Scientist: The target is a DinB superfamily protein from Marininema, possibly just one domain of it, and the binder is a 75-residue minibinder.

Target sequence: MSQSFLIQHLLFTRDITIATLASTSEEIADVIPKTSTNNIRWHLGHILVTQDQLLFGKLQENSGIPEHYIALFGRDTSPSNWKETGGVPSLKELHTLLDSQKDRITNAFNDQLEKPLPKPFTVKSYTIETFGHMVAFATWHEGYHHGFINGLKRAVNEKNLWPAKA

Starting binder: QSFLEFMLEVHPTFAKAYFDLAEDEGDKELILSSFEYFLLFLYDFTDDEDDREIIRRRMNLVNNDPNPFDRLLDR

Structure prediction before any mutation:
């Protein structure tokens, strides 16, 4: 079956996230540099939760994540509250869910990209009107958080950029 | 249009839109960091040497220009 370049872009962006996770230890994932409020585990969880809510939870009432993850990783959350909230997942648990979202998104959206959303979704000055627009926005949001992760990795290991610079 | 051509047009277009909207240097640095990360993985996942050279030229722009997106988009 042919696959849209929009879906391939999303899947490539997720493969970056999974490669990031695979090279991160549990200890490094929890480091919060003094200039940051979040850690790598938070950004990985935030990618998972935001993708679920953008593509499934808000649009279709069909969330595929543990509901308590919204309190751990949702907008306006931080690792500082994890002790009180509890239930913080391991990187292995996050990997399983991040990987399973690839098939879930492909199966749900590959033939639906031009279909209008039930309601337009507005982000800043942009209106998202189709499922394809939402996939593109979700892909960009994931990439945006890679910028934070890149900065966190550099702060943790100033001599070993990740991945190696070309 | 190839997948590489799609990626090298679409991703910098989004990056530029958010870069131009950013209100401070910290946000601009995050967008550049995100785009650098994207290019590093794109290079690593690409086997064709002509394509790798195209990606490498983009990486050089990002590393050497504090506002590379006009040049990345042929402006």

What is the site like?

Colleague: It is mostly helical and rich in aromatics. Target F5, H9, F12 and I16 form one stretch, A136 through N150 another, and V123 through Y126 add strand and loop. The binder faces it mainly with its first two helices. Every structure and binding outcome here is computed, not measured.

Scientist: As a first step, do the mutations F6L, L21V and F45Y together weaken the interaction?

Colleague: Yes, they are predicted to weaken it. Binder F6 normally rests against target F5 and L6, L21 grazes target Y126, and F45 meets target F12. The variant cannot be placed reliably, so no single mutation takes the blame.

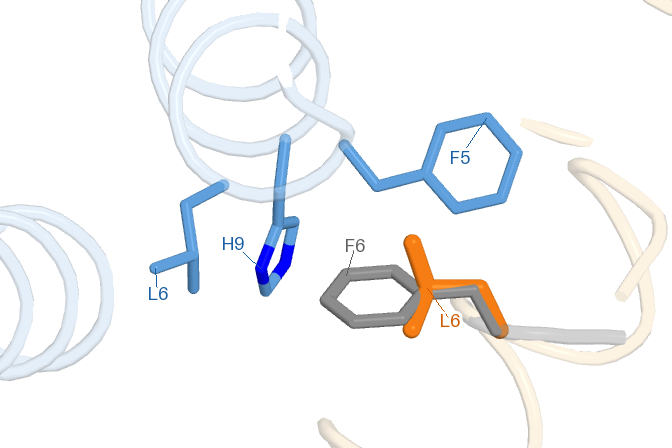
F6L near target F5, L6 and H9, overlaid on the earlier pose, with the old side chain gray, the new one orange and target residues blue. The close-ups each come from a single predicted structure, whose polar contacts are dashed; the text counts only contacts that most of the models share.

Scientist: I'm tempted to drop H11Q with Y18D and L40Y. Would I miss a better binder?

Colleague: No, drop it; predicted binding declines. In the starting design, H11 hydrogen-bonds to target H9, Y18 lies against target W140, and L40 touches target P163. The variant's pose is uncertain, though aspartate is plausibly a poor substitute for a ring beside tryptophan.

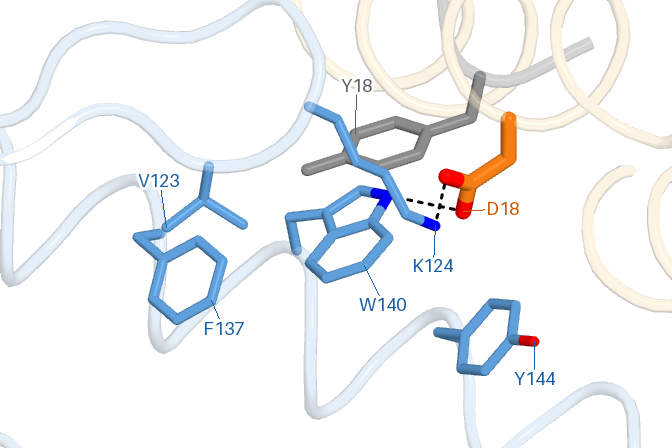
Y18D with target V123, K124, F137, W140 and Y144.

Scientist: Can I order F41L without worrying about losing binding?

Colleague: Yes, predicted binding improves greatly, making this the current lead. Leucine in helix 2 keeps phenylalanine's contacts with target I16 and W162 but gives up A19. The pose shifts: binder V10 reaches target A136, T13 reaches target Y126, and S34 hydrogen-bonds to the target's Y144 backbone, while E36 loses its salt bridge to target R154. The smaller side chain may let both helices settle better.

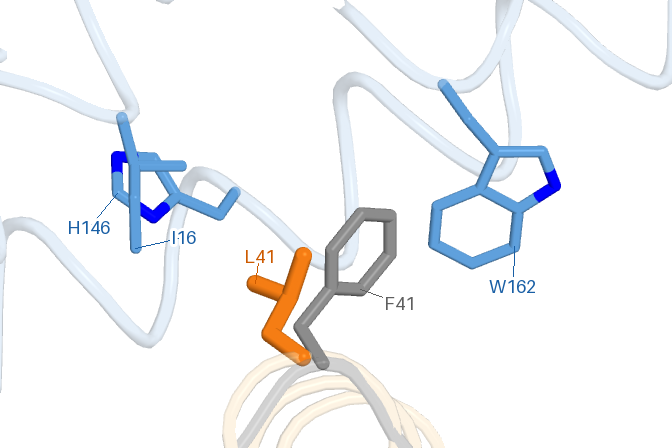
F41L with target I16, H146 and W162, the old binder overlaid on the new pose.

Scientist: Is it true, as a labmate thinks, that Y18F with F38M binds more poorly than the current lead?

Colleague: Yes, the prediction is far poorer. In the lead, Y18 nestles among target V123, K124, F137 and W140, while F38 has no consistent partner. Without a dependable pose for the variant, I can't separate their effects.

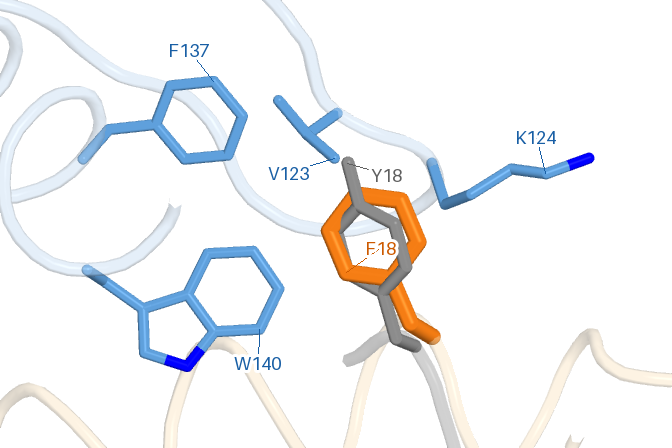
Y18F with target V123, K124, F137 and W140.

Scientist: Does Y37G with L42V gain or lose affinity?

Colleague: It loses a great deal of predicted affinity. Binder Y37 spans target H146, G147, N150 and W162, whereas glycine only brushes G147 and N150. Valine at 42 still reaches target F12. Losing the ring is the likelier cause, especially as glycine also destabilizes helices, but neither mutation appears alone.

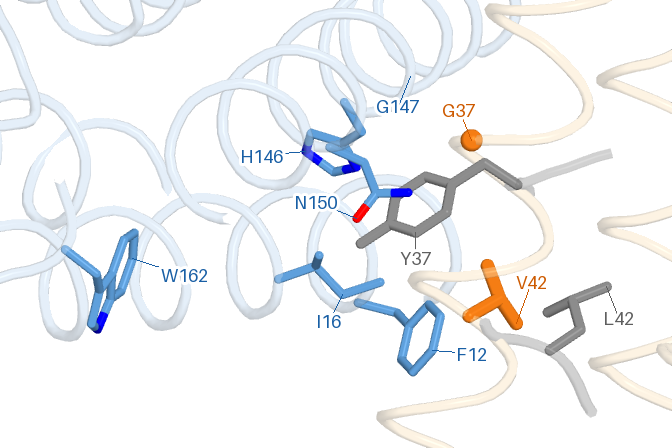
Y37G and L42V with target F12, I16, H146, G147, N150 and W162.

Scientist: Does H11F with F14P weaken the interaction?

Colleague: Yes, severely in the prediction. The lead's H11 hydrogen-bonds to target H9, and F14 sits among target Y126, A136, F137 and W140. No credible pose emerges, but phenylalanine cannot make that hydrogen bond, and proline removes a ring and probably disrupts helix 1.

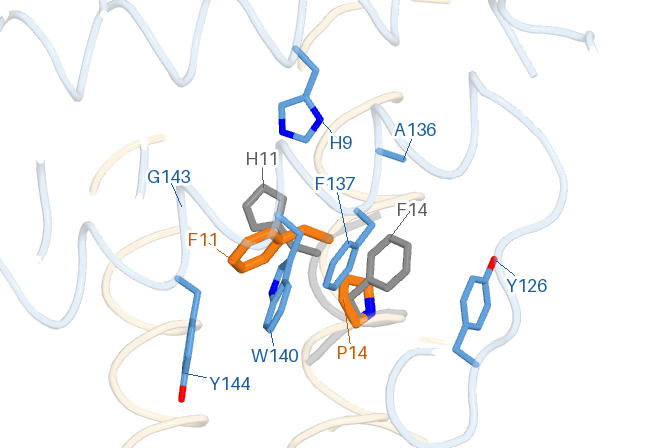
F14P and H11F overlaid on the earlier pose, with target H9, Y126, A136, F137, W140, G143 and Y144.

Scientist: Would skipping F6S with A15T and F38M cost me a better binder?

Colleague: No, predicted binding falls sharply. Binder F6 covers target F5, L6 and H9, A15 touches target W140, and F38 has no regular contact. The variant's placement is unclear. Serine may be too small and polar to replace F6, though that is only an inference.

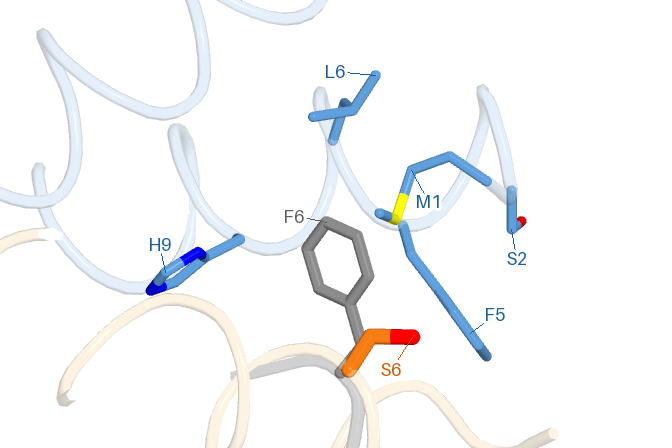
F6S overlaid on the earlier pose, with target M1, S2, F5, L6 and H9.

Scientist: Is Y18F with F45A safe to order?

Colleague: No, expect a steep drop in binding. Phenylalanine at 18 keeps tyrosine's neighbors, while alanine at 45 retains target F12 but loses K165. Binder F6 also loses touch with target H9, and H11 loses its hydrogen bond there. Either the missing hydroxyl or the missing ring could be responsible.

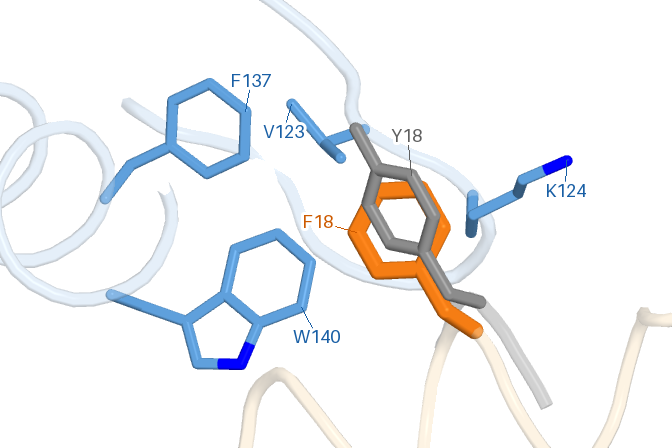
Y18F beside target V123, K124, F137 and W140.

Scientist: My labmate suspects Y18V alone binds more poorly than the current lead. Is that so?

Colleague: Yes, it is predicted to bind far more poorly. Valine reaches only target W140, giving up V123, K124 and F137, and the hydrogen bond from binder H11 to target H9 disappears. A short, branched side chain apparently cannot bridge the target's helix and the neighboring strand and loop.

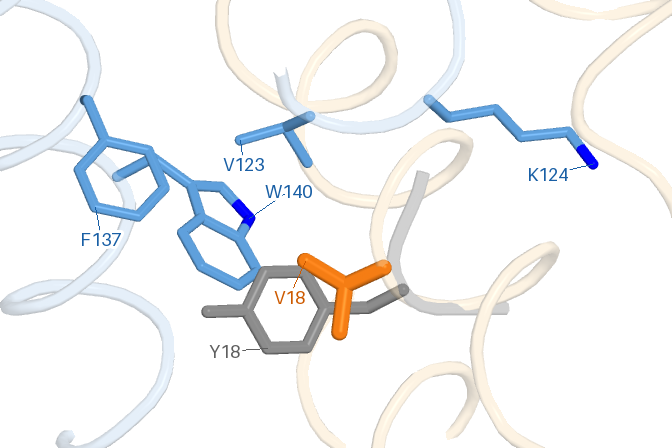
Y18V with target V123, K124, F137 and W140.

Scientist: Explain whether A15Y with A17W and D44Y gains or loses affinity.

Colleague: Its computed affinity is much lower. Binder A15 lies against target W140, A17 skims target K124 through Y126, and D44 grazes target K165. Three large rings may crowd the interface, but the modelled arrangement is too uncertain to show it.

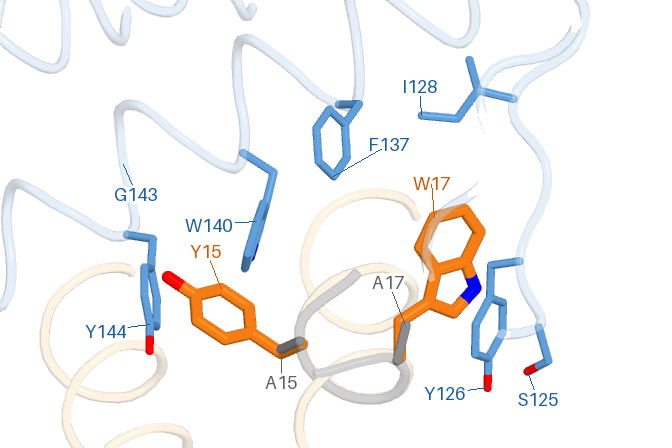
A17W and A15Y with target S125, Y126, I128, F137, W140, G143 and Y144.

Scientist: Does V10T with L21D and F38M weaken the interaction?

Colleague: No, the predicted interaction tightens, and this becomes the current lead. Aspartate at 21 trades leucine's contact with target S125 for a salt bridge to target K124, and binder Y18 gains target Y144. Threonine at 10 touches target H9 and A136 more lightly than valine, and position 38 still has no stable partner. The charge pairing is an appealing explanation, but the three share the credit.

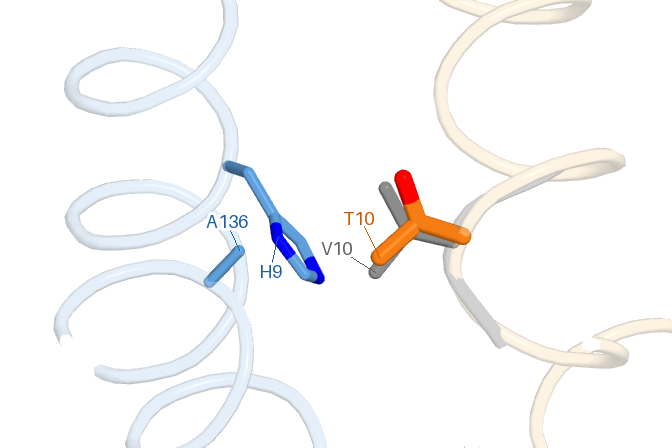
V10T with target H9 and A136.

Scientist: If I leave out L4I with S34T, am I missing a better binder?

Colleague: No, modelled binding declines steeply. Binder L4 makes no lasting target contact, while S34 touches target Y144 and hydrogen-bonds to its backbone. The variant has no trustworthy pose, so the contacts don't explain the loss.

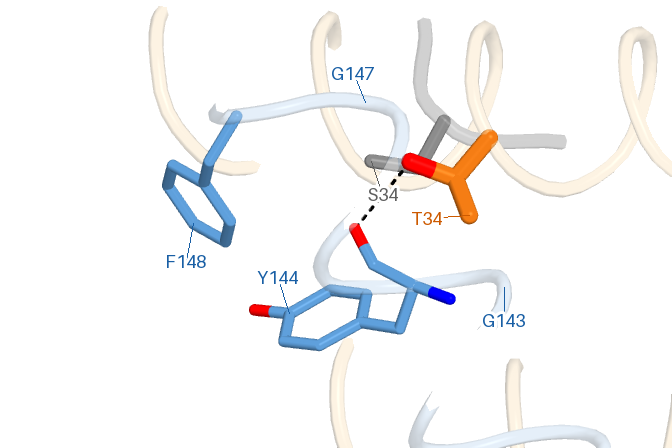
S34T with target G143, Y144, G147 and F148.

Scientist: Can I order Y18F by itself without losing binding?

Colleague: No, binding is expected to drop substantially. The ring still meets target V123, K124, F137 and W140, but no longer Y144. Only the hydroxyl is removed, so it seems to matter, perhaps through reach or polarity, though no hydrogen bond from it is evident.

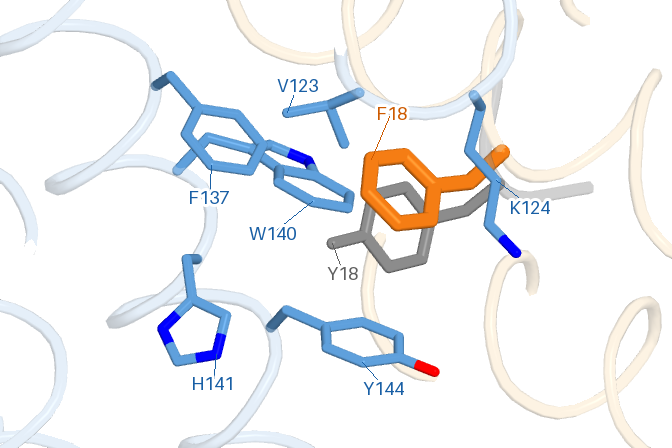
Y18F with target V123, K124, F137, W140, H141 and Y144.

Scientist: Is my labmate right that A15T with S34T binds more poorly than the current lead?

Colleague: No, it is predicted to bind more strongly and becomes the current lead. Where alanine simply touches target W140, T15 hydrogen-bonds to it. T34 gives up serine's hydrogen bond but lies against target Y144, G147 and F148, probably helped by its extra methyl. Both mutations appear in earlier unfavorable combinations, so their partners there, or the different background, may account for those losses.

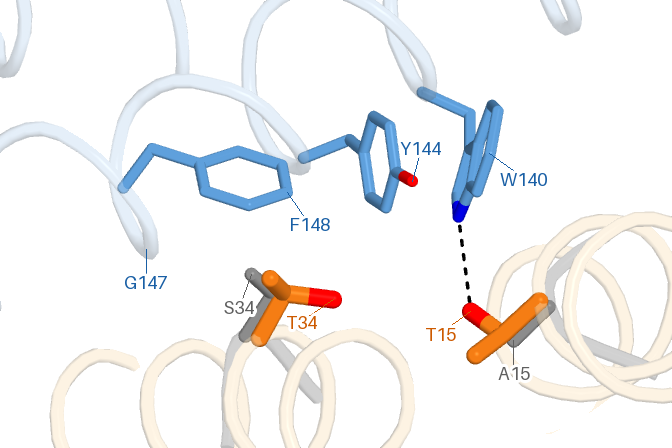
S34T and A15T with target W140, Y144, G147 and F148.

Scientist: Does Y18E gain or lose affinity?

Colleague: It loses heavily in the prediction. Tyrosine fits among target V123, K124, F137, W140 and Y144, while the glutamate variant finds no convincing pose. Even with a lysine nearby, a charge seems unable to replace a ring in these largely aromatic surroundings.

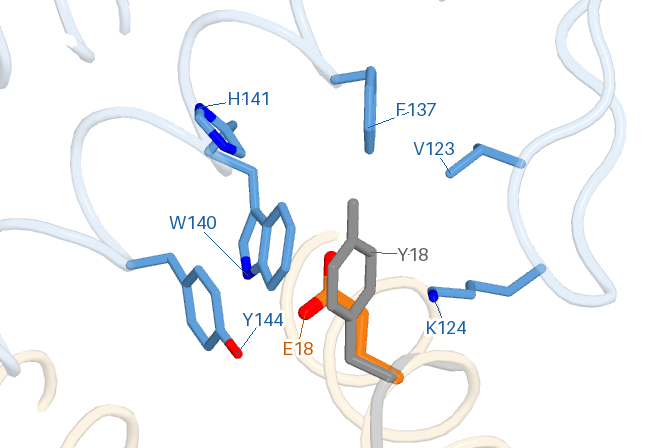
Y18E overlaid on the earlier pose, with target V123, K124, F137, W140, H141 and Y144.

Scientist: Does F6W weaken the interaction?

Colleague: Yes, the predicted weakening is large. Tryptophan keeps target F5, L6 and H9 but loses M1, and binder Q1 lets go of target F5. The bigger ring may fit poorly where the two chains' N-terminal ends meet.

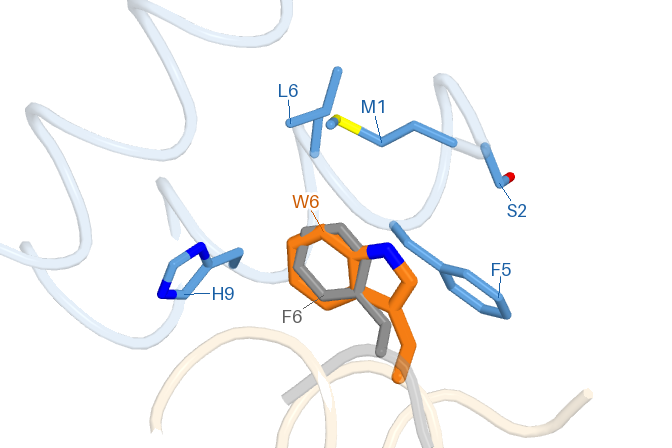
F6W with target M1, S2, F5, L6 and H9.

Scientist: I'm inclined to drop F3L with F6W and Y18F. Would I miss a better binder?

Colleague: No, predicted binding is far weaker. The pose moves, and binder position 3 keeps target F5 but loses Q8 and H9. W6 relocates to target H133 and A136, while F18 retains only target K124 and W140. F6W and Y18F are each unfavorable alone, so F3L's share is unknown.

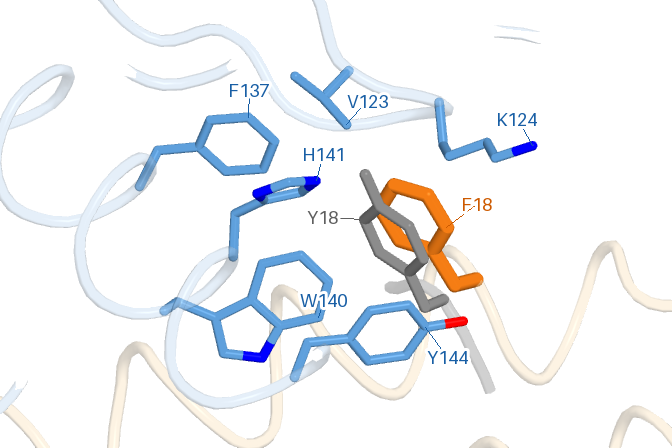
Y18F beside target V123, K124, F137, W140, H141 and Y144.

Scientist: Can I safely order A17F with D21E and L30F?

Colleague: No, binding is expected to fall a long way. The binder shifts, leaving positions 17 and 21 without consistent contacts and breaking the salt bridge to target K124. Position 30 moves from target F148 to target L6. Added bulk may dislodge the binder, but I can't say which mutation does it.

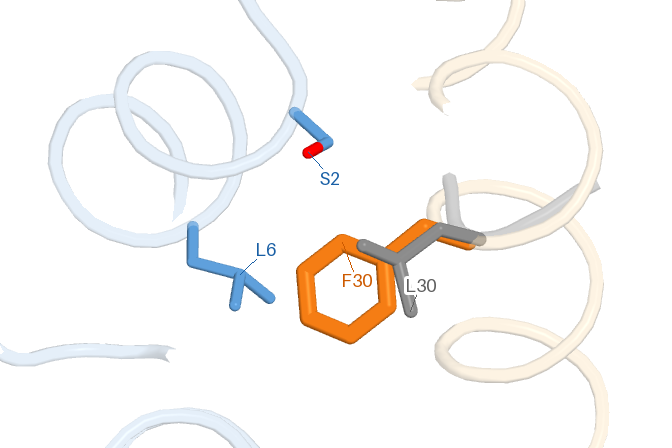
L30F with target S2 and L6, the old binder overlaid on the new pose.

Scientist: Which design is best overall?

Colleague: The one carrying V10T, A15T, L21D, S34T, F38M and F41L. Its modelled interface is confident, and it is predicted to bind far better than the start.

Its sequence: QSFLEFMLETHPTFTKAYFDDAEDEGDKELILSTFEYMLLLLYDFTDDEDDREIIRRRMNLVNNDPNPFDRLLDR

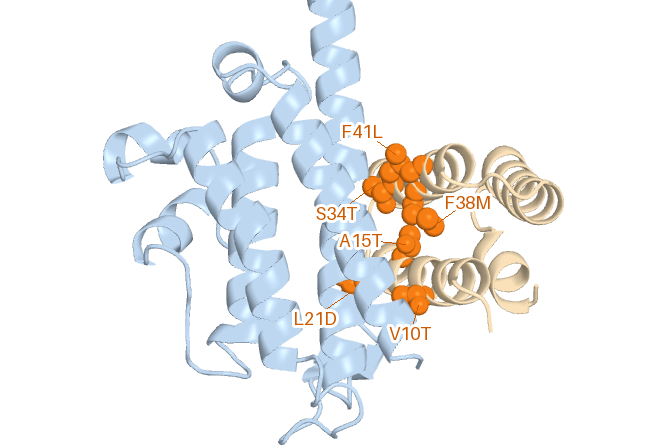
The final complex, with the target pale blue, the binder pale orange and side chains that differ from the start as orange spheres.

Scientist: So what does this target want from a binder?

Colleague: The predictions favor aromatic rings of the right size along helix 1. Binder F3 and F6 cover the area around target F5 and H9, while F14 and Y18 cover that around F137 and W140. The clearest preferences are tyrosine at 18 and phenylalanine over tryptophan at 6. Polar partners accompany them: H11 for target H9, T15 for target W140 and D21 for target K124, although none is isolated.

On helix 2, they favor leucine over phenylalanine at 41, beside target I16. The best design also sets L30, I31 and T34 against target Y144 and F148, Y37 against target H146 and N150, and F45 against target F12.

They argue against shortening or charging position 18, or removing its hydroxyl. With less certainty, since these come in combinations, avoid proline at 14, glycine at 37, and large rings at 15 and 17.